# Computational notebook: a minibinder for an Ignavibacteriota anti-sigma factor antagonist

The target was an anti-sigma factor antagonist from Ignavibacteriota, possibly one domain of the full protein. The binder was a minibinder of 71 residues.

Target sequence: MEINEVKKDTYNLLNVNGRLDSTTAPEFEKALLNSIDAAKENLVNFKDLKYISSSGLRVLLVAAKKLSATGKKLTITAMQDHIKEVFDISGFTGLFNILPENPYEQ

Starting binder sequence: SKERYEKDLKEVRKLAEKKVEDFVKNGGSEEEADKIMKQIQEILELRILYGEDENEETVKRLERLVKKLKN

Predicted starting complex, target first:
Amino acid sequence: MEINEVKKDTYNLLNVNGRLDSTTAPEFEKALLNSIDAAKENLVNFKDLKYISSSGLRVLLVAAKKLSATGKKLTITAMQDHIKEVFDISGFTGLFNILPENPYEQ
Amino acid sequence: SKERYEKDLKEVRKLAEKKVEDFVKNGGSEEEADKIMKQIQEILELRILYGEDENEETVKRLERLVKKLKN
Repeated sequence: MEINEVKKDTYNLLNVNGRLDSTTAPEFEKALLNSIDAAKENLVNFKDLKYISSSGLRVLLVAAKKLSATGKKLTITAMQDHIKEVFDISGFTGLFNILPENPYEQ
Repeated sequence: SKERYEKDLKEVRKLAEKKVEDFVKNGGSEEEADKIMKQIQEILELRILYGEDENEETVKRLERLVKKLKN
């Protein structure tokens, strides 16, 4: 799993490649929770995410809770169909702002 | 049995959605997050197992999960 972080004045973006499972979720959690800024738009780009387990979803649940206290949602972008199905089946889709493409990546 | 599975899967999705939305809105604990995620893991496992083999045991496990989630 690789994480690339982009911090700008108006948004923070995490680009996540590979697999989110029980072995990689701790690194993702640290990166995501440290990057979240309530004063900005917060995005996670899943364009190159191949797999997500319940361990990865748990990280997103905690992040959603953290942002919910400020009335905001984490934006998740560019999910492949099989990743989107995992969100739908687990009931996670409504927790986030879901975009088919990332507005800040080419 | 397939019809029962699909009906129960729809119900599980709705119940799971409510549990995660309530957790986020109400500021649940780490222990509550872990309980919810164990249930989510079971949903994902049953979806995969049923798709590979239309097993009556899997259908019964899903039915029990629906009852558990209604709690």

Every structure and every outcome below was computed by a prediction model; none has been tested at the bench.

## The site and the starting interface

The target surface combined a greasy patch (Leu57, Leu61, Val86, Ile89, Phe92, Leu95) with charged residues around it: Arg58 and Lys65 positive, Glu85 and Asp88 negative. Ser54, Ser90, Gly91 and Gly94 offered little side chain to hold.

The binder met this site with two helices. On helix 1, Val20 lay against target Leu61, Phe92 and Leu95, while Phe23 and Val24 covered the Lys65 side. On helix 2, Met37 sat over Ser54, Leu57, Arg58 and Phe92, Glu30 and Asp34 formed salt bridges with Arg58, and Arg47 paired with Glu85. Helix 3 made no steady contact.

All substitutions were made in the binder. Each candidate was built from, and compared with, the best design so far, called the reference.

## R13A and A33K

This candidate changed Arg13 on helix 1 to Ala and Ala33 on helix 2 to Lys. The result was a large predicted loss, and the reference stayed. Arg13 had rested on target Ile89, and Ala33 had lightly touched Arg58 and Leu61. The model found no reliable placement for the candidate, so new contacts could not be read. One possible reason is that Lys33 brought positive charge close to Arg58, though the two changes were not separated.

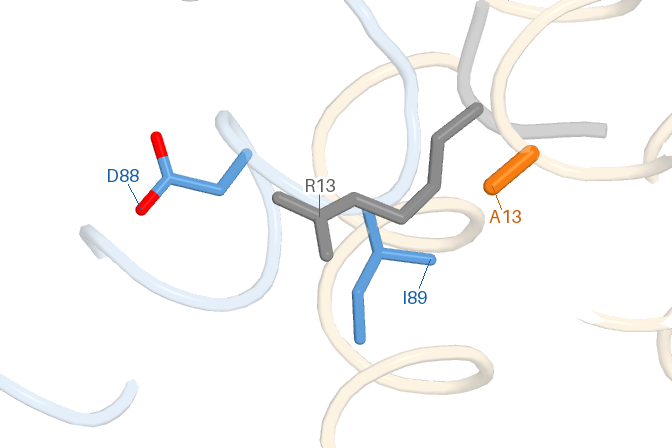
Close-up of R13A laid onto the earlier design's pose, with the old side chain gray, the new one orange, and target Asp88 and Ile89 blue. In every panel, a dashed line is a polar contact in that particular model; the text counts only contacts that most of the models share.

## A16E, E17A, A33Q and R47H

Three positions changed on or near the contact face, A16E and E17A on helix 1 and A33Q on helix 2, along with R47H further along helix 2. Predicted affinity was essentially unchanged, so the reference was kept. His47 replaced the salt bridge to target Glu85 with a hydrogen bond and still covered Ile89. Ala17 settled against Gly91, and Gln33 added a light touch on Val62. Val20 lost Leu61, however, and the Glu30 backbone lost its hydrogen bond to Arg58. These small gains and losses may have offset one another.

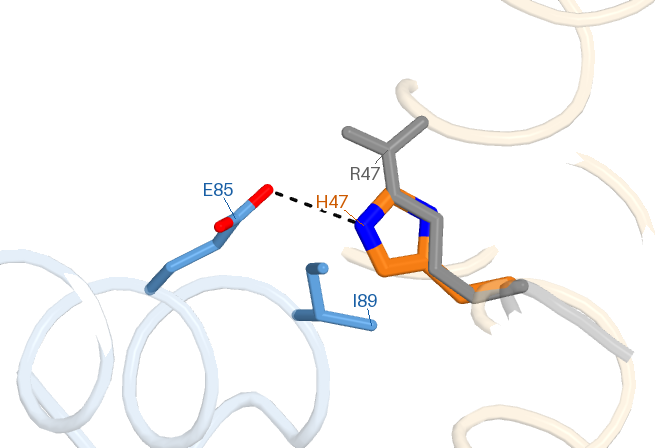
Close-up of R47H, with target Glu85 and Ile89.

## F23A, E30D, Q41A and E45I

Here F23A fell on helix 1, and E30D, Q41A and E45I on helix 2. The modelled interaction became far weaker, and the reference stood. Phe23 had covered target Leu61 and Lys65, Glu30 had held Arg58, and Gln41 had rested on Ser54; Glu45 had no steady partner. The candidate had no dependable pose. Cutting Phe23 down to Ala removed a large nonpolar surface, a plausible contributor, but the four changes cannot be told apart.

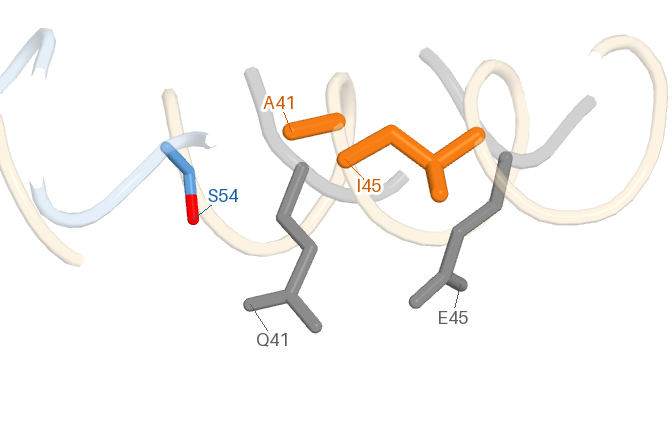
Close-up of E45I and Q41A laid onto the earlier design's pose, with target Ser54.

## E30D and L44M

Both substitutions were on helix 2. Predicted affinity held level, and the reference was retained. Asp30 kept the backbone hydrogen bond to target Arg58 but lost the side-chain salt bridge. Met44 left Val86 and lay against Ser53 and Ser54 instead. Asp is shorter than Glu, which may explain the lost salt bridge; Asp34 still offered Arg58 a negative partner nearby.

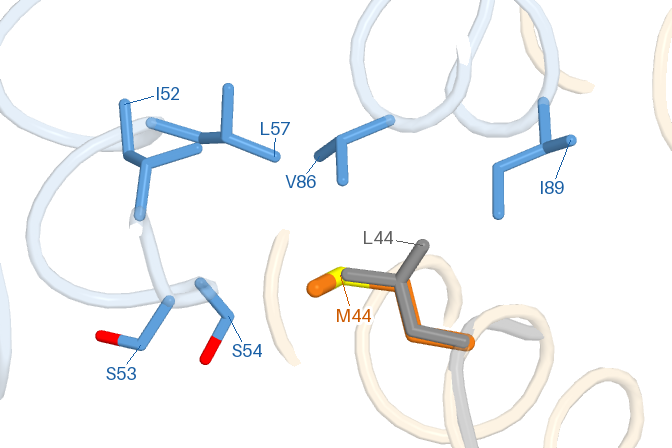
Close-up of L44M, with target Ile52, Ser53, Ser54, Leu57, Val86 and Ile89.

## R13F, E30M, M37F and R47K

R13F lay on helix 1; E30M, M37F and R47K lay on helix 2. This combination is expected to reduce affinity greatly, and it was not carried forward. In the reference, Arg13 covered target Ile89, Glu30 bridged to Arg58, Met37 spanned Ser54, Leu57, Arg58 and Phe92, and Arg47 paired with Glu85. No trustworthy pose showed what replaced them. Met30 could not form a salt bridge with Arg58, and the rigid ring of Phe37 may have fitted poorly where flexible Met had been.

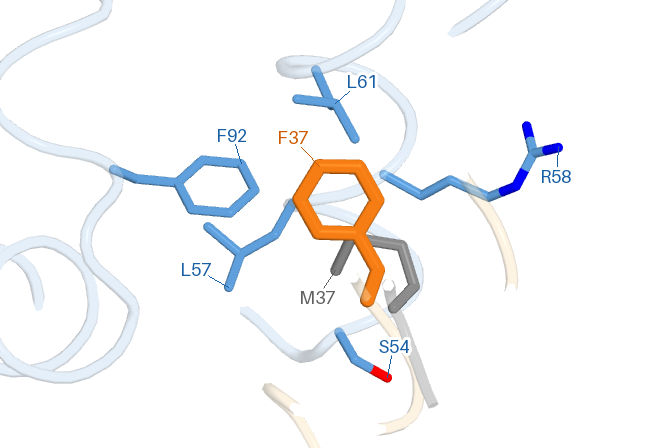
Close-up of M37F laid onto the earlier design's pose, with target Ser54, Leu57, Arg58, Leu61 and Phe92.

## V20L and R47N

Val20 on helix 1 became Leu, and Arg47 on helix 2 became Asn. The predicted loss was large, and the reference remained in place. Val20 had touched target Leu61, Phe92 and Leu95; Arg47 had paired with Glu85 and lain against Ile89. Asn is uncharged and could not keep that salt bridge. With no reliable pose, the contacts do not show whether this caused the drop.

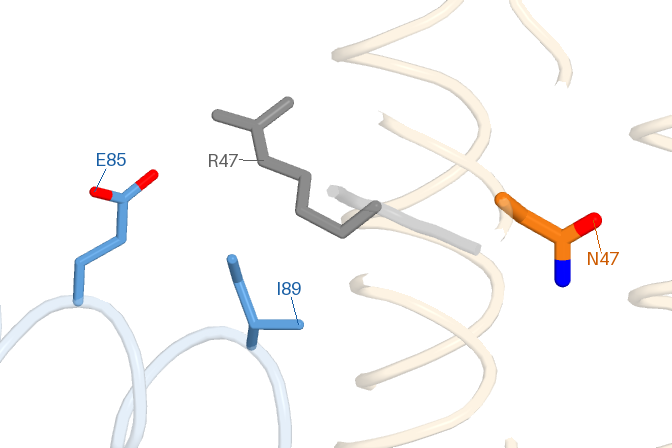
Close-up of R47N laid onto the earlier design's pose, with target Glu85 and Ile89.

## E21D, D34E, M37V and R47K

E21D sat on helix 1, and D34E, M37V and R47K on helix 2. Predicted affinity fell sharply, leaving the reference unchanged. Both charge swaps kept their salt bridges, Glu34 with target Arg58 and Lys47 with Glu85. Val37 still reached Ser54, Leu57 and Arg58 but no longer Phe92, perhaps because Val is shorter than Met. Val20 also lost Leu61, and Val24 lost Lys65. Most contacts survived, so they only partly account for so large a drop.

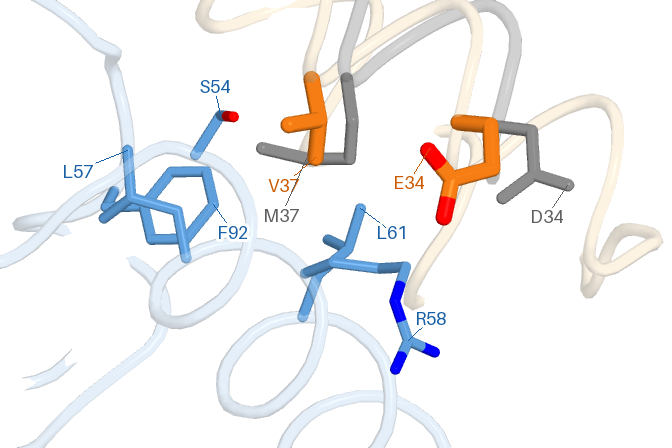
Close-up of M37V and D34E, with target Ser54, Leu57, Arg58, Leu61 and Phe92.

## V20L, F23L, G27N and A33L

V20L and F23L were on helix 1, G27N in the following loop, and A33L on helix 2. The model gave a predicted gain, and this candidate became the new reference. Leu20 kept target Leu61, Phe92 and Leu95 and added Gly91. Leu33 made firm contact with Arg58, Leu61 and Val62, where Ala33 had only grazed the first two. Leu23 kept Leu61 but lost Lys65, and Asn27 changed little. Larger nonpolar side chains at 20 and 33 suited this greasy patch and may have helped, although V20L had also appeared in a losing pair.

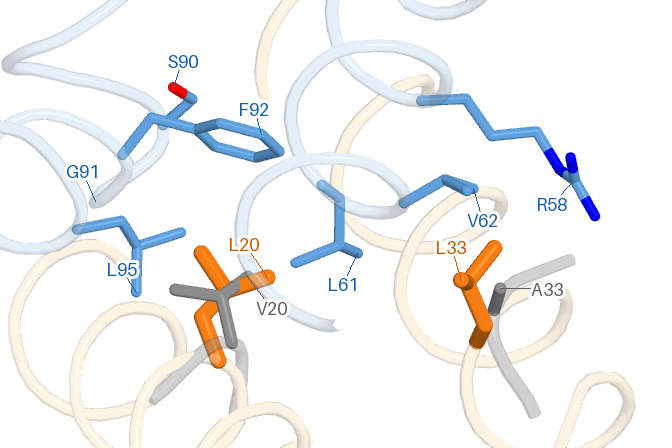
Close-up of V20L and A33L, with target Arg58, Leu61, Val62, Ser90, Gly91, Phe92 and Leu95.

## K2R and K60E

Lys2 on helix 1 became Arg, and Lys60 on helix 3 became Glu. Predicted affinity rose, and the pair was carried forward. Neither position had a steady target contact before or after. The contacts therefore do not explain the gain.

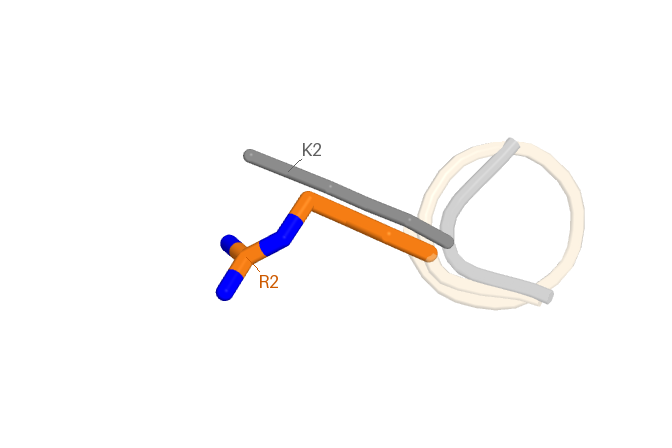
Close-up of K2R, with no target residue near enough to be drawn.

## E21N and L44I

E21N was on helix 1 and L44I on helix 2. The prediction barely moved, and the reference was kept. Asn21 grazed target Leu95 just as Glu21 had, and Ile44 stayed against Val86 as Leu44 had. Leu and Ile are similar in size and greasiness, which fits the flat result.

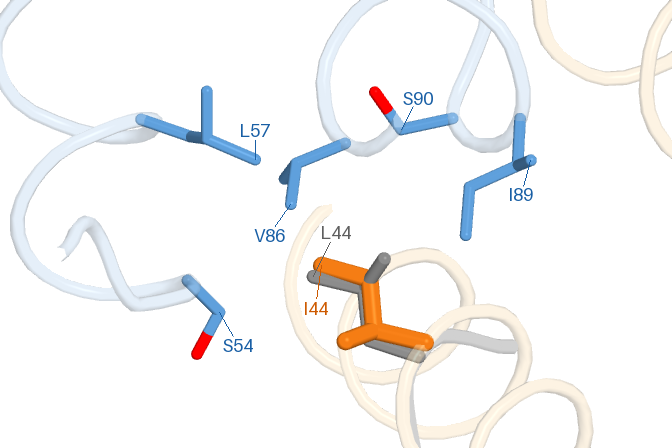
Close-up of L44I, with target Ser54, Leu57, Val86, Ile89 and Ser90.

## R2K, A16T, L23F and N55S

Two of these changes restored starting residues, R2K and L23F on helix 1. A16T was also on helix 1, and N55S lay in a distant loop. No meaningful change in predicted affinity followed, so the reference stood. Phe23 regained target Lys65 while keeping Leu61, and Thr16 formed a hydrogen bond to the backbone of Ser90. Met37, however, lost Leu61. The new contacts may have been balanced by that loss; residues 2 and 55 touched nothing steadily.

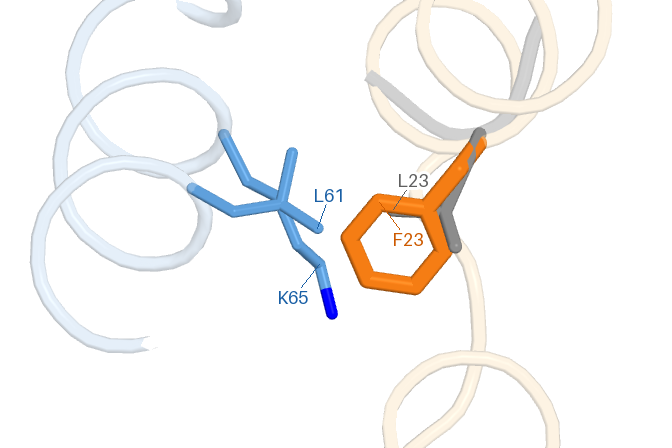
Close-up of L23F, with target Leu61 and Lys65.

## L20F and E30W

Leu20 on helix 1 became Phe, and Glu30 on helix 2 became Trp. The modelled interaction weakened greatly, and the candidate was dropped. Leu20 had filled the space by target Leu61, Gly91, Phe92 and Leu95, and Glu30 had bridged to Arg58. No dependable pose emerged. Trp30 gave up the negative charge facing Arg58, and Phe20 may have been too bulky; which mattered more is unknown.

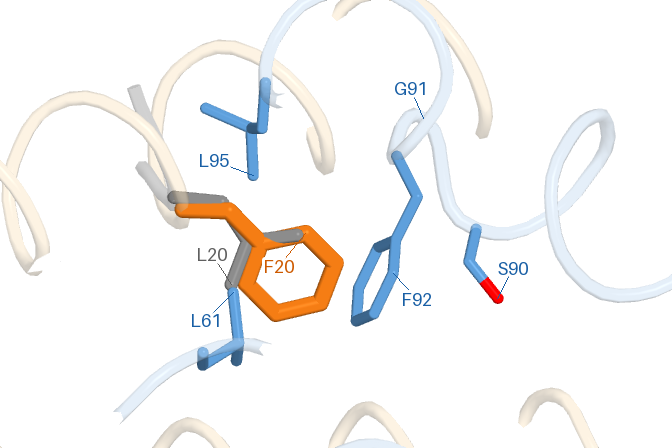
Close-up of L20F, with target Leu61, Ser90, Gly91, Phe92 and Leu95.

## R13G, E21K, S29P and L33F

R13G and E21K were on helix 1, S29P in the loop, and L33F on helix 2. This set is expected to enhance affinity, and it became the new reference. Gly13 gave up Arg13's firm hold on target Asp88 and Ile89, but Leu9 now reached Ile89. Lys21 lay against Gly94, and the Glu17 side chain bonded to that residue's backbone. Phe33 kept Leu61 and exchanged Arg58 for Lys65, while Glu30 added a salt bridge with Lys65. The new contacts may outweigh those lost, but no single substitution can claim the gain. Pro29 had no steady contact.

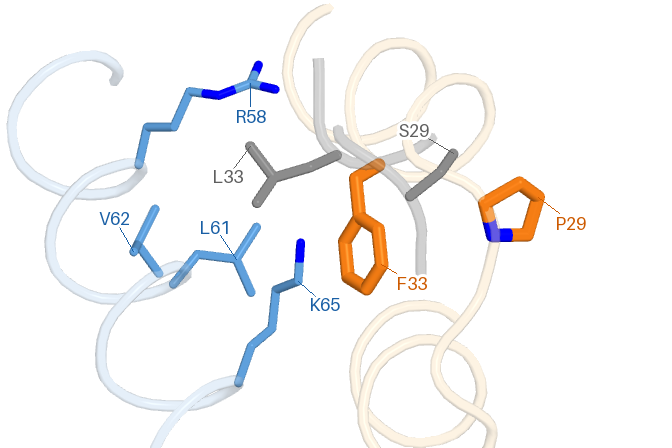
Close-up of L33F and S29P, with target Arg58, Leu61, Val62 and Lys65.

## G13S, K21I, I40H and Q41N

G13S and K21I were on helix 1, I40H and Q41N on helix 2. A large predicted loss followed, and the reference was unchanged. The binder shifted on the target. Ile21 moved onto Phe92 and Leu95, but Leu9 lost Ile89 and Glu17 lost its bond to the Gly94 backbone. His40 only grazed Phe92, where Ile40 had lain against both Ser90 and Phe92. His is more polar than Ile, which may have suited this greasy spot less well.

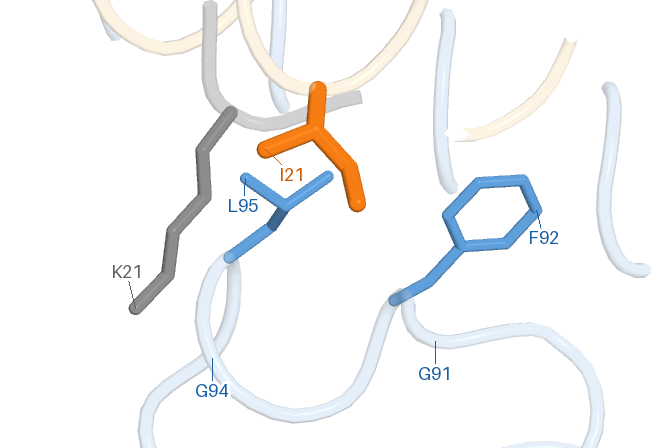
Close-up of K21I, with target Gly91, Phe92, Gly94 and Leu95.

## E17S, M37K, Q41N and R47K

E17S was on helix 1; M37K, Q41N and R47K were on helix 2. Predicted affinity dropped steeply, and the reference held. Lys37 kept only Ser54 as a firm contact, losing target Leu57, Arg58, Leu61 and Phe92. Ser17 lost the bond to the Gly94 backbone. Asn41 bonded to Ser54, and Lys47 preserved the contacts of Arg47. A positive charge at 37, among greasy residues and beside Arg58, was probably unfavorable.

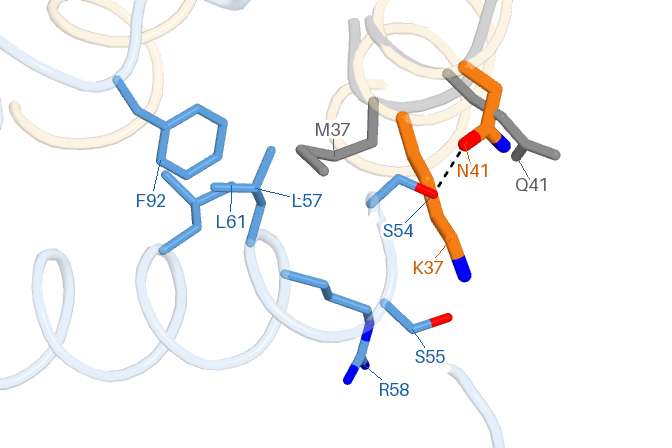
Close-up of M37K and Q41N, with target Ser54, Ser55, Leu57, Arg58, Leu61 and Phe92.

## L9F, E17D, L20A and L44V

L9F, E17D and L20A fell on helix 1, L44V on helix 2. The outcome was a severe predicted loss, and nothing was carried forward. Leu9 had covered target Ile89, Glu17 had held Gly91 and Gly94, Leu20 had touched Leu61, Gly91, Phe92 and Leu95, and Leu44 had met Val86 and Ile89. No reliable pose was found. Ala20 and Val44 both offered less nonpolar surface, a likely but unseparated cause.

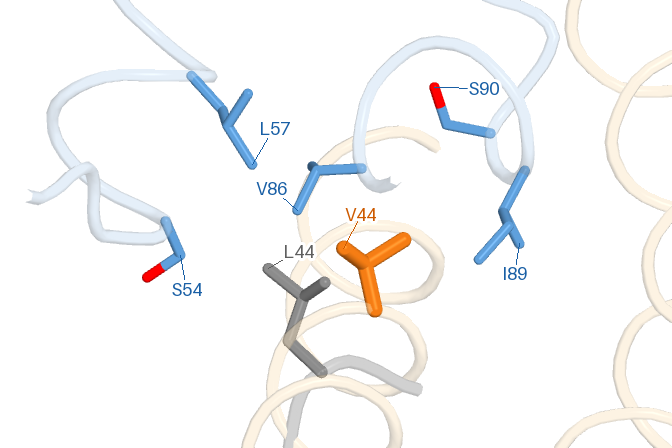
Close-up of L44V, with target Ser54, Leu57, Val86, Ile89 and Ser90.

## R47N and K68E

Arg47 on helix 2 became Asn, and Lys68 on helix 3 became Glu. The prediction stayed level, so the reference was retained. Asn47 kept target Ile89 but lost Glu85 and its salt bridge; residue 68 had no steady contact either way. The Glu85 salt bridge thus seemed dispensable here, unless K68E hid a cost.

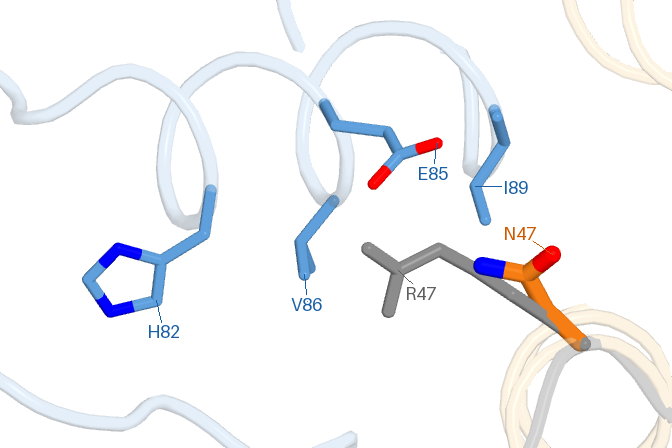
Close-up of R47N, with target His82, Glu85, Val86 and Ile89.

## E17R, V24F, D34Q and M37E

E17R and V24F were on helix 1, D34Q and M37E on helix 2. The candidate is expected to reduce affinity greatly, and the reference stayed. Phe24 gained broad contact with target Leu61, Ala64, Lys65, Ser68 and Leu95. Glu37 formed a salt bridge with Arg58 but lost Leu57 and Phe92, while Gln34, being uncharged, lost its own salt bridge with Arg58. Arg17 no longer bonded to the Gly94 backbone. Charge at 37 probably repaid little of the lost greasy contact.

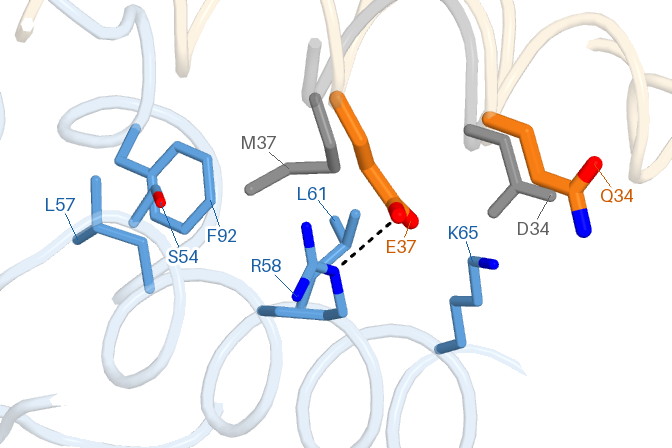
Close-up of M37E and D34Q, with target Ser54, Leu57, Arg58, Leu61, Lys65 and Phe92.

## V12E, E17D, M37I and L44F

V12E and E17D were on helix 1, M37I and L44F on helix 2. The modelled interaction again became much weaker, and the reference was not replaced. Val12 had grazed target Ile89, Glu17 had held Gly91 and Gly94, Met37 had covered Leu57, Arg58, Leu61 and Phe92, and Leu44 had met Val86 and Ile89. No dependable pose resulted. Glu12 put charge beside greasy Ile89, one possible cause among four.

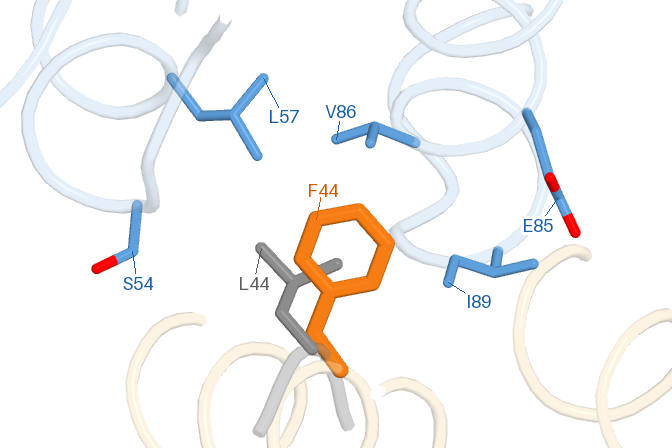
Close-up of L44F laid onto the earlier design's pose, with target Ser54, Leu57, Glu85, Val86 and Ile89.

## The overall best design

The best design was the candidate carrying R13G, E21K, S29P and L33F on top of the earlier accepted changes. Its predicted gain over the starting design was large.

Final binder sequence: SRERYEKDLKEVGKLAEKKLKDLVKNNGPEEEFDKIMKQIQEILELRILYGEDENEETVERLERLVKKLKN

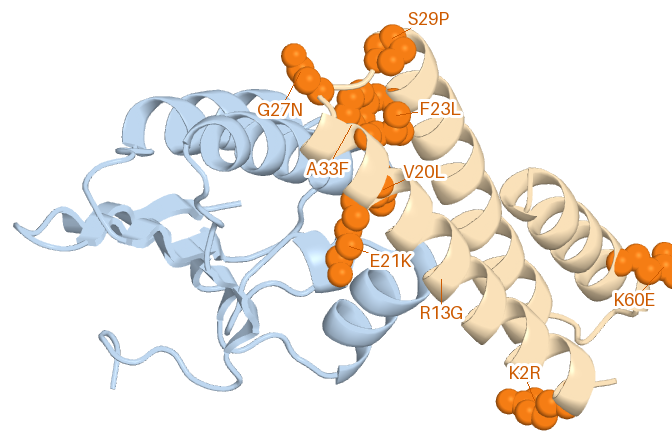
The whole final complex, with the target pale blue, the binder pale orange, and side chains that differ from the start shown as orange spheres.

## What this target wants from a binder

The predictions favored a greasy core flanked by negative charge. Leu20 served target Leu61, Gly91, Phe92 and Leu95; Phe and Ala there appeared only in losing sets. Met37 covered Leu57, Arg58, Leu61 and Phe92, and every set replacing it, whether with Phe, Val, Ile, Lys or Glu, lost heavily, though never in isolation. Position 33 favored a large nonpolar side chain: Leu and then Phe arrived with gains, Gln was neutral in its set, and Lys came with a loss. At 44, Leu, Ile and Met were predicted to be interchangeable, while Val and Phe appeared only in losing sets.

Asp34 and Glu30 suited Arg58, and Glu30 later reached Lys65 too. Yet E30D was tolerated in one pair, so its side-chain salt bridge was not strictly required. Arg47 could become His or Asn in neutral sets, so its charge seemed optional. Glu17 is worth keeping for Gly94, with the caution that its alternatives were always tested in groups.

The predictions advise against placing positive charge near Arg58 or trimming the greasy contacts. They also caution against judging by contacts alone: K2R and K60E came with a gain while touching nothing, and reverting residue 2 within a later set made no clear difference.